Side-chain swaps in a nanobody against ferrous iron transport protein A

The starting design is a 121-residue nanobody modelled against bacterial ferrous iron transport protein A. Its framework and CDRs gather around one target loop, while CDR3 reaches across a strand to a helix.

Target sequence: MTLDDLRTGEKGRVVRLEATGPFKKRLLEMGFVAGAEVEVIRYAPLKDPVEFRVKGYHVSLRHEEAARIVVEPA

Starting nanobody: QVQLVESGGGLVQAGDSLRLSCAASGLTFSIDVMGWFRQAPGREREFVASISSSGSIRYGTDSVKGRFAISRDNAKNTMYLQMNSLKPEDTAVYYCAATVWLSEFYYELYWGQGTQVTVSS

This is the structural model for those sequences.
Amino acid sequence: MTLDDLRTGEKGRVVRLEATGPFKKRLLEMGFVAGAEVEVIRYAPLKDPVEFRVKGYHVSLRHEEAARIVVEPA
Amino acid sequence: QVQLVESGGGLVQAGDSLRLSCAASGLTFSIDVMGWFRQAPGREREFVASISSSGSIRYGTDSVKGRFAISRDNAKNTMYLQMNSLKPEDTAVYYCAATVWLSEFYYELYWGQGTQVTVSS
């Protein structure tokens, strides 16, 4: 499953990133590392992007970006 | 900053069509998703439709799907809402909204001032 499969209030634990290049590096720097817990805070009013909490930060990702983050239920 | 200006609202009869426009100005390269909300008197603001810069479209309720069509001209930073087969229950102030990325992982939502659509029976 991916981070984009989660609904508001649900949590996932990062398994791996299927992103590449500078975007992957930025995700890792924000704390999207294996074992990290990520919570869906809310969907944006326009239904894209989605706001997440990781390591105490709020990070917003487009649906296509969240679909690149493999998670397991937390 | 980004400014959004709606146009095309007005008074029409049931069954008529109307096309709303939303023109964005300012730092428009930071805009991603654009969309429409509407608010009838005494009701909560309702999501109508959105379209991303890549063309991904979402509609709110089934009652607008098939009657309303959202589209976008990225070169003009302008979004449109084609409203067909209008009904009195479509009467509302229609608001343009946009997501504006302030950094790689942080966005804000910007709103237009609204345009009135009134559908008489």
């Amino acid at each position: 499953m991916t981070l984009d499969d989660l609904r508001t209030g649900e949590k996932g634990r990062v398994v791996r990133l299927e992103a590449t290049g500078p975007f992957k590096k930025r995700l890792l720097e924000m704390g999207f590392v294996a074992g990290a817990e990520v919570e869906v805070i809310r969907y944006a009013p326009l239904k894209d992007p989605v706001e997440f909490r990781v390591k105490g930060y709020h990070v917003s990702l487009r649906h296509e970006e969240a679909a690149r983050i493999v998670v397991e239920p937390a | 900053q980004v400014q959004l200006v709606e146009s095309g609202g007005g008074l029409v009869q049931a069954g008529d069509s109307l096309r709303l426009s939303c023109a964005a100005s300012g730092l428009t390269f930071s805009i991603d998703v654009m969309g429409w909300f509407r608010q009838a008197p005494g009701r909560e603001r309702e999501f109508v439709a959105s379209i991303s810069s890549s063309g991904s479209i979402r509609y709110g309720t089934d009652s607008v799907k098939g009657r309303f069509a959202i589209s976008r001209d990225n070169a003009k930073n302008t979004m449109y809402l084609q409203m067909n087969s209008l009904k009195p229950e479509d009467t509302a102030v229609y608001y343009c909204a946009a997501t504006v990325w302030l950094s790689e992982f942080y966005y804000e939502l910007y709103w237009g001032q609204g345009t009135q659509v009134t559908v008489s029976s």

All structures and outcomes here come from computation, and none from experiment. Numbering is sequential along each chain and follows no antibody scheme.

In the loop, target L46 is surrounded by nanobody V33, F37, F47, S50, A97 and L109, and target P49 lies against nanobody T99, W101 and Y107. Nanobody F105 rests between the helix and the strand. Two salt bridges flank these contacts, joining nanobody D32 to target R62 and nanobody E104 to target R26. Every swap is made in the nanobody, and each round is compared with the working design, meaning the best one so far.

Round 1. Introduced into the starting design, D32R and G35P produce a large loss in predicted binding. The variant cannot be placed reliably on the target, so any explanation is an inference. Arginine puts a positive charge where D32 pairs with target R62, and proline may strain the backbone at the end of CDR1. Neither swap is kept.

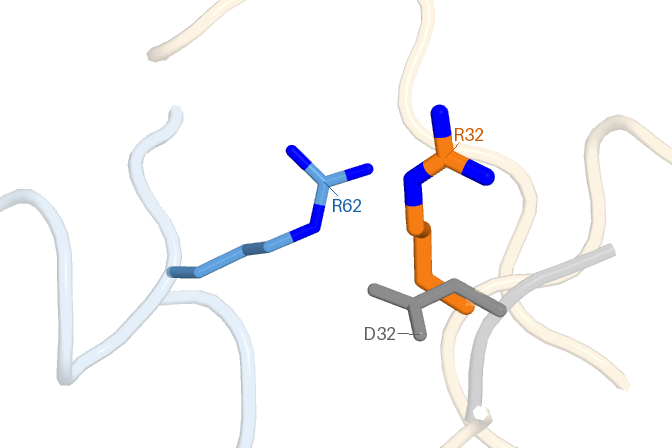
D32R near target R62, overlaid on the earlier pose, with the old side chain gray, the new one orange and the target blue. The close-ups each come from a single predicted structure, whose polar contacts are dashed; the description keeps to bonds found in a majority of the models.

Round 2. A98I with L109W is predicted to be strongly unfavorable for binding. In CDR3, A98 only grazes target L46, while L109 lies against target P45 and L46. Both replacements add bulk and may crowd the loop or CDR3 itself, though no dependable complex emerges to show this. The pair is dropped.

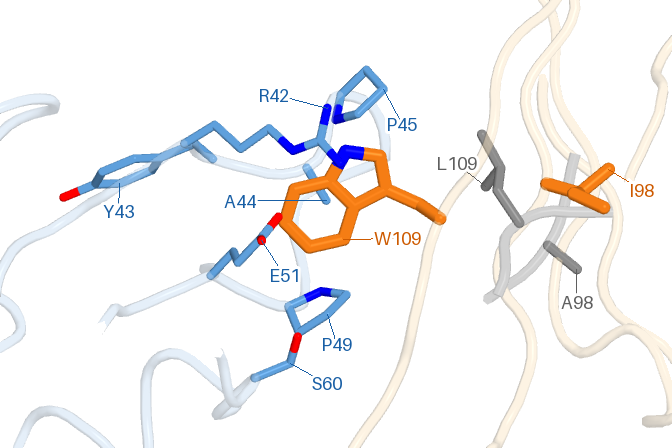
L109W and A98I, with target residues including Y43, A44, P45 and P49.

Round 3. V33F and Y107Q are evaluated next, and the result is a much looser predicted binder than the working design. Its position on the target is uncertain. Phenylalanine may be too large for the space V33 fills beside target L46 and D48, and glutamine removes the ring that Y107 lays against target A44, P49, E51 and S60. The starting design stays.

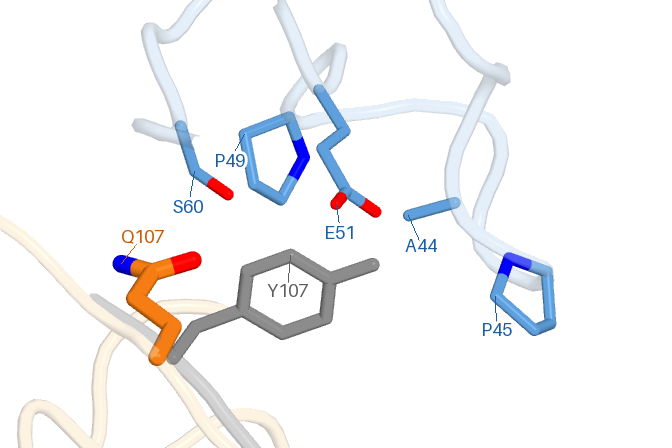
Y107Q among target A44, P45, P49, E51 and S60.

Round 4. If F105Y and L109D are engineered into the nanobody, the target is expected to find it a far looser partner. F105 contacts target F23, R26, L27, M30, V59 and L61, and its backbone hydrogen-bonds to that of target S60. Tyrosine retains only target M30, suggesting that this largely nonpolar pocket accommodates a hydroxyl poorly. D109 keeps target P45 but loses L46, so either swap could be costly. A new hydrogen bond from nanobody S54 to target E64 does not compensate, and both swaps are discarded.

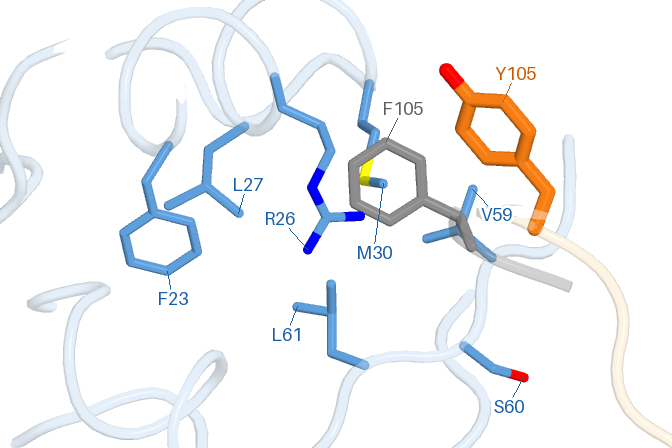
F105Y with target F23, R26, L27, M30, V59, S60 and L61.

Round 5. With V33L and G35T applied, predicted binding is sharply reduced. Both CDR1 positions lie near target L46, although G35 hardly reaches it. The model settles on no clear arrangement, perhaps because even modest growth here takes up room that the target leucine needs. The working design is unchanged.

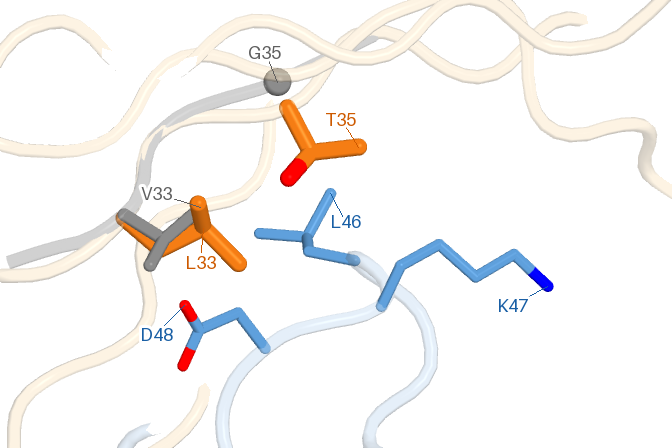
V33L and G35T overlaid on the earlier pose, beside target L46, K47 and D48.

Round 6. Introduced into the working design, E104D and Y107F produce a loss in predicted binding. The shorter D104 keeps the salt bridge to target R26 but no longer lies along its side chain. F107 still meets target A44, P49 and S60, but without the hydroxyl it loses its hydrogen bond and packing with target E51. Nanobody F105 also loses contact with target L27. These losses plausibly add up, and neither swap is retained.

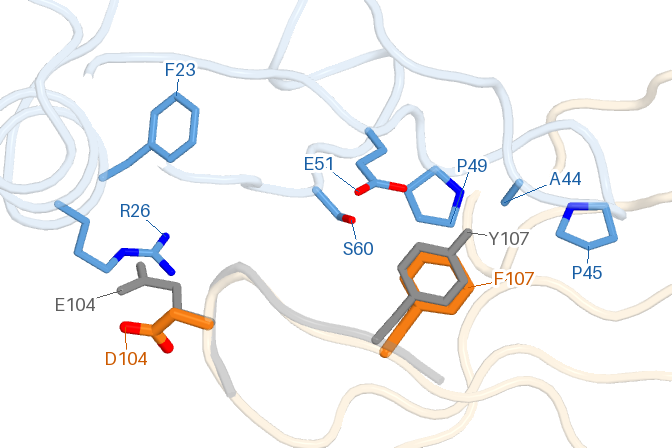
Y107F and E104D, with target residues including R26, A44, P49, E51 and S60.

Round 7. A97S with T99V is predicted to be favorable for binding. Both CDR3 positions keep their partners, S97 against target L46 and V99 against target P49, so the contacts alone do not explain the gain. Valine replaces threonine's hydroxyl with a methyl, which may suit the nonpolar proline ring, but its effect cannot be separated from the serine's. Both swaps enter the working design. In its model, nanobody Y107 no longer engages target E51, nor nanobody F105 target F23.

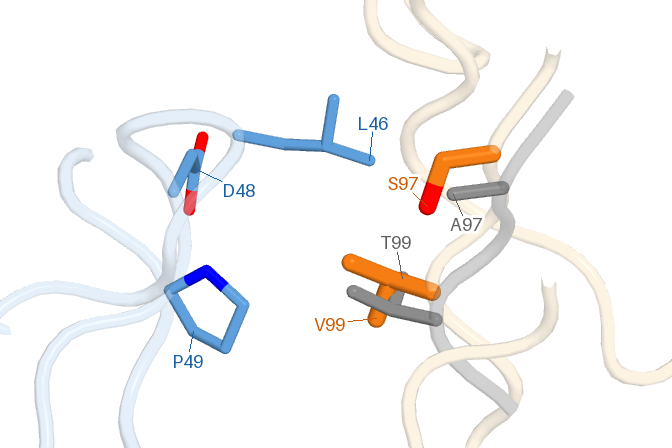
T99V and A97S beside target L46, D48 and P49.

Round 8. The swaps under evaluation are M34I and Y107F, and they give a much looser predicted binder than the working design. Position 34 remains marginal to target L46, and F107 touches target A44, P49 and S60 just as tyrosine does. These contacts leave the drop unexplained. Position 34 usually points into a nanobody's core, so a branched residue might shift CDR1, but this is untested. The pair is set aside.

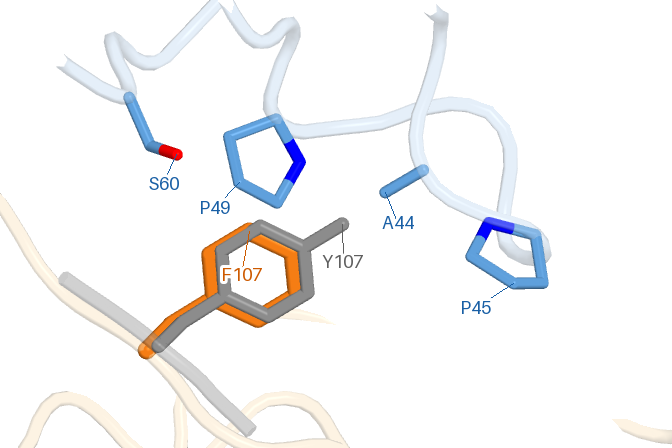
Y107F beside target A44, P45, P49 and S60.

Round 9. If W101Y and F105D are built in, the target is predicted to find the nanobody a far looser partner. No trustworthy placement results. Aspartate brings a charge to the nonpolar patch of target L27, M30, V59 and L61, where shedding its water would probably be costly. Tyrosine also offers less surface than W101 spreads over target P49, S60 and R62. Both original aromatics stay.

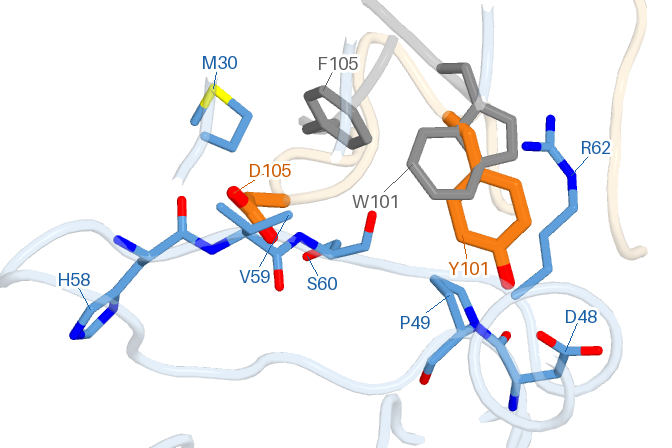
W101Y and F105D overlaid on the earlier pose, with target residues including M30, P49, V59, S60 and R62.

Round 10. With V33Y and E104Q applied, computed binding is greatly reduced. Tyrosine may overfill the space next to target L46 and D48, and neutral glutamine cannot reproduce the salt bridge from E104 to target R26. The modelled complex is too uncertain to distinguish these possibilities, and neither swap goes forward.

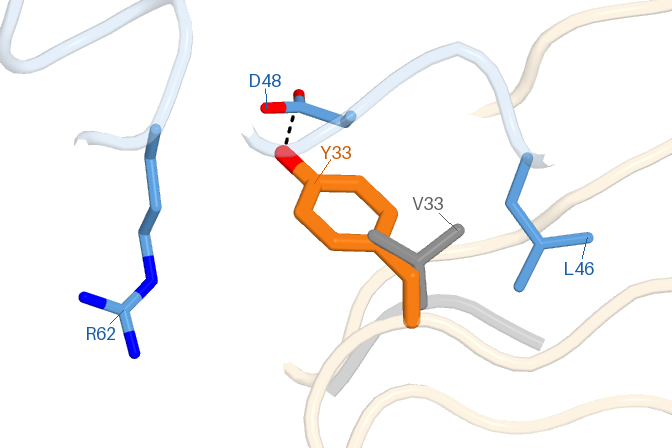
V33Y near target L46, D48 and R62.

Round 11. Introduced into the working design, W101Q and F105Y produce a large loss in predicted binding. The variant has no well-defined position on the target. Glutamine removes the broad ring that covers target P49, S60 and R62. Tyrosine at 105 accompanies a steep drop as in round 4, which fits a preference for phenylalanine without isolating it. Both are dropped.

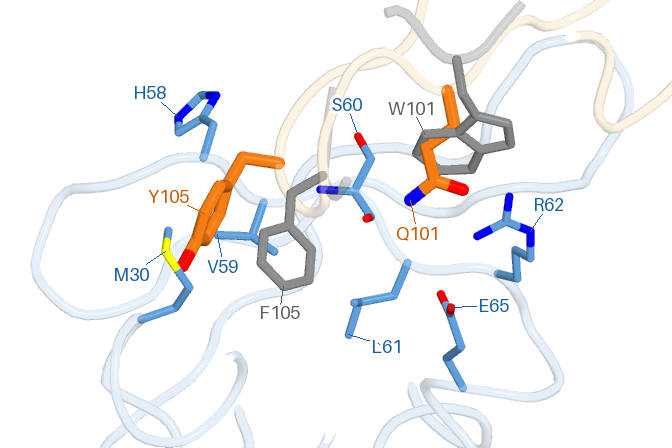
F105Y and W101Q overlaid on the earlier pose, with target residues including M30, V59, S60, L61 and R62.

Round 12. G35L with R58Q is computed to be strongly unfavorable for binding. Leucine adds a sizeable side chain near target L46 where glycine has none, and glutamine shortens and neutralizes the CDR2 residue lying against target K47 and H63. Crowding at 35 would fit rounds 1 and 5, but there is no reliable structure to check. The working design stands.

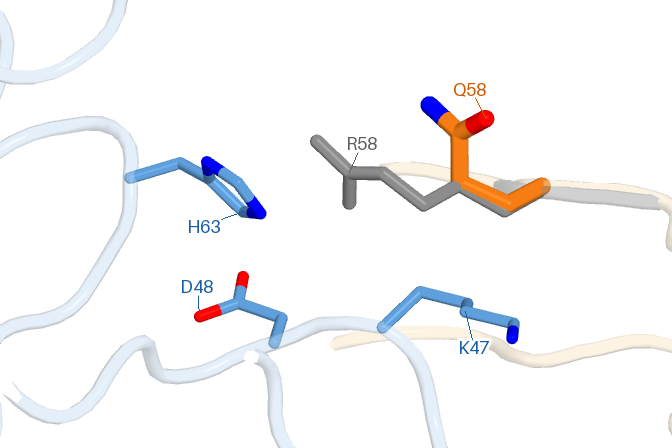
R58Q overlaid on the earlier pose, near target K47, D48 and H63.

Round 13. G35S and S50F are evaluated together, and the resulting nanobody is a much looser predicted binder. In the working design, S50 of CDR2 touches target L46 and hydrogen-bonds to its backbone. A phenylalanine side chain cannot make that bond and may obstruct the loop, while serine at 35 could narrow the same space. The variant's own contacts are unresolved, and it is discarded.

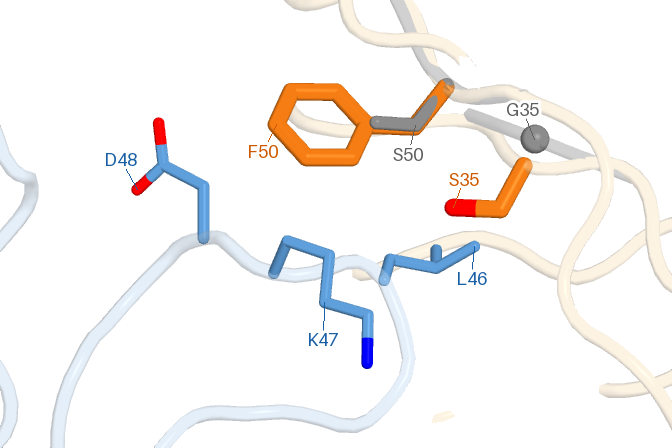
S50F and G35S overlaid on the earlier pose, beside target L46, K47 and D48.

Round 14. If A98P and V99L are engineered in, the target is expected to find a far looser partner. The model cannot seat this variant with any certainty. Proline removes a backbone hydrogen-bond donor and may distort the base of CDR3. Leucine branches farther from the backbone than valine and may fit differently against target P49. Neither is kept.

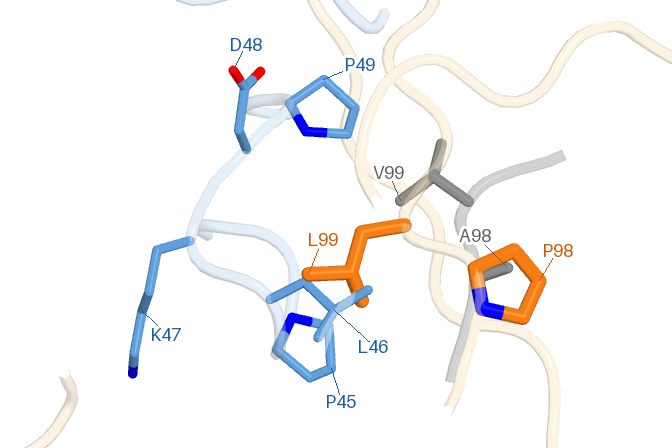
V99L and A98P overlaid on the earlier pose, along target P45 through P49.

Round 15. With D32W and Y107M applied, predicted binding is heavily reduced. Tryptophan removes the charge that pairs with target R62, and methionine puts a flexible chain in place of the flat ring against target A44, P49 and S60. Either could account for the result, as no convincing complex is available to inspect. The pair is left behind.

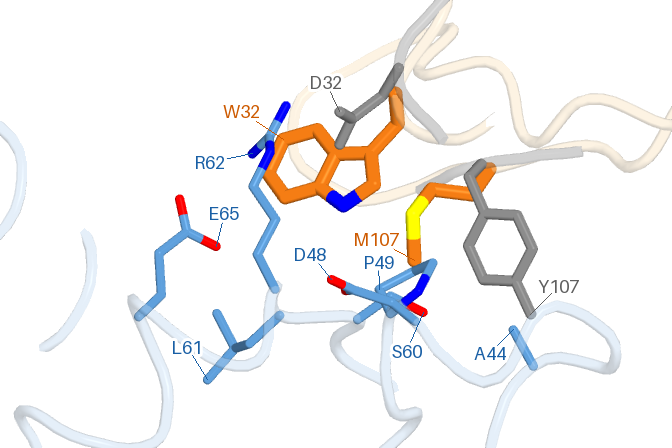
Y107M and D32W overlaid on the earlier pose, with target residues including A44, P49, S60 and R62.

Round 16. Introduced into the working design, V33P and S50L produce a large loss in computed binding. Both alter the lining around target L46, and the variant's orientation is undetermined. Proline may reshape CDR1, while leucine adds bulk and gives up serine's hydrogen bond to the target backbone. V33 and S50 remain.

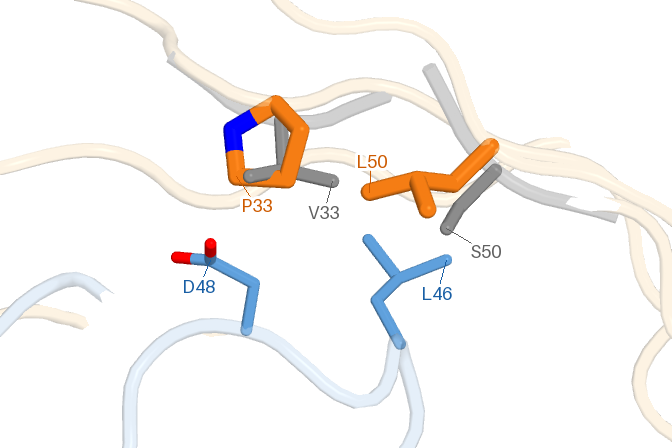
V33P and S50L next to target L46 and D48.

Round 17. G35E with L109F is predicted to be strongly unfavorable for binding. Glutamate would bring both volume and charge close to target L46, and a rigid phenyl ring may follow target P45 and L46 less closely than leucine does. Without a credible bound arrangement, these remain inferences. Neither swap is adopted.

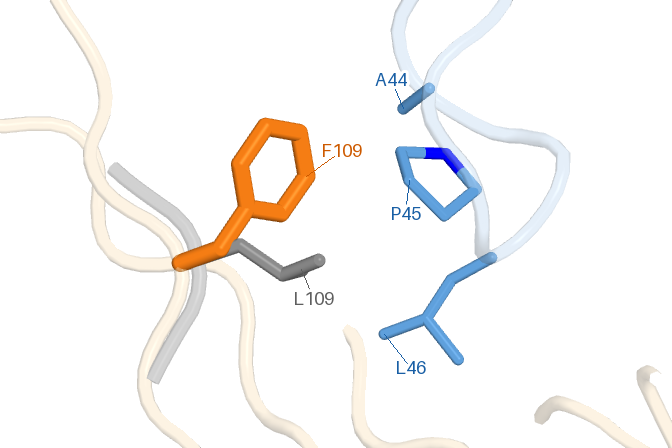
L109F overlaid on the earlier pose, beside target A44, P45 and L46.

Round 18. R58Y and Y107F are evaluated, and the result is predicted to bind about as tightly as the working design. Y58 keeps the contact with target K47 and exchanges target H63 for D48. F107 preserves the contacts with target A44, P49 and S60, so the hydroxyl appears dispensable in this combination, although opposing effects could be cancelling. The working design does not change.

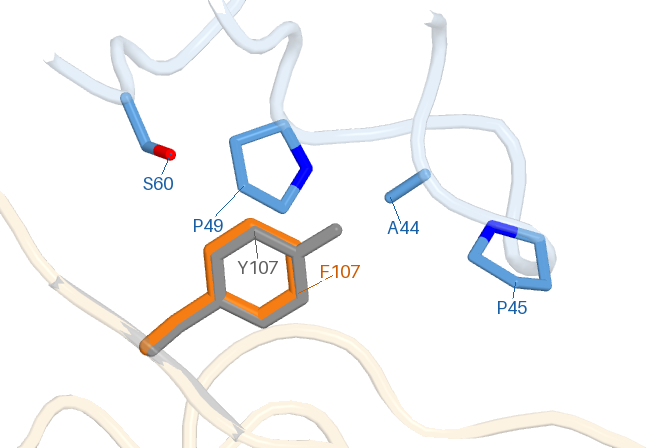
Y107F with target A44, P45, P49 and S60.

Round 19. If R58Y and V99I are engineered into the nanobody, the target is predicted to find it a tighter partner. Y58 again lies against target K47 and D48. Isoleucine keeps valine's branching and its contact with target P49, and with one more carbon it also reaches target L46. Nanobody F105 regains target F23. Comparison with round 18 suggests that better filling at 99 helps, but neither swap is tested alone. Both are carried forward.

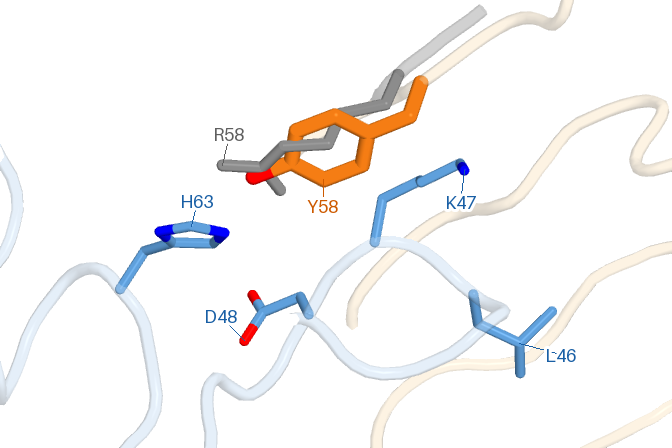
R58Y near target L46, K47, D48 and H63.

The best design overall carries R58Y, A97S and T99I, the last reached by way of valine. It is predicted to bind better than the starting design, and its interface is modelled with confidence.

Final nanobody: QVQLVESGGGLVQAGDSLRLSCAASGLTFSIDVMGWFRQAPGREREFVASISSSGSIYYGTDSVKGRFAISRDNAKNTMYLQMNSLKPEDTAVYYCSAIVWLSEFYYELYWGQGTQVTVSS

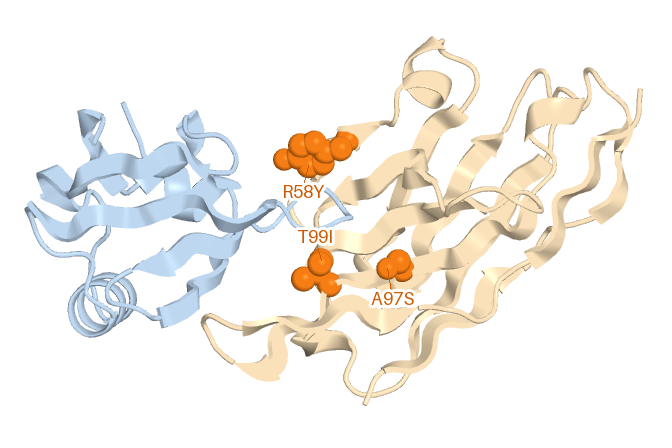
The whole final complex, with the target pale blue, the nanobody pale orange and the side chains changed by R58Y, A97S and T99I as orange spheres.

The predictions favor a binder that fits closely around target L46 and P49 while leaving the loop room to enter. On the nanobody, that means F37, F47 and L109 as nonpolar walls, a compact V33, glycine at 35, a small residue such as serine at 97, and S50 to hydrogen-bond the loop's backbone. Position 99 does best with a nonpolar side chain branched near the backbone, with isoleucine reaching both target residues. Tyrosine at 58 fits alongside target K47 and D48.

Toward the strand and helix, the favored designs keep the nanobody's aromatic W101, F105 and Y107, with the phenylalanine in the nonpolar pocket. They also keep acidic D32 and E104 opposite target R62 and R26. The predictions argue against added bulk at nanobody 33, 35 or 50, prolines at 33, 35 or 98, polar groups at 105, charge or large rings at 109, and removal of either salt bridge. Because every swap is tested with a partner, these preferences are firmer as a pattern than at any single position.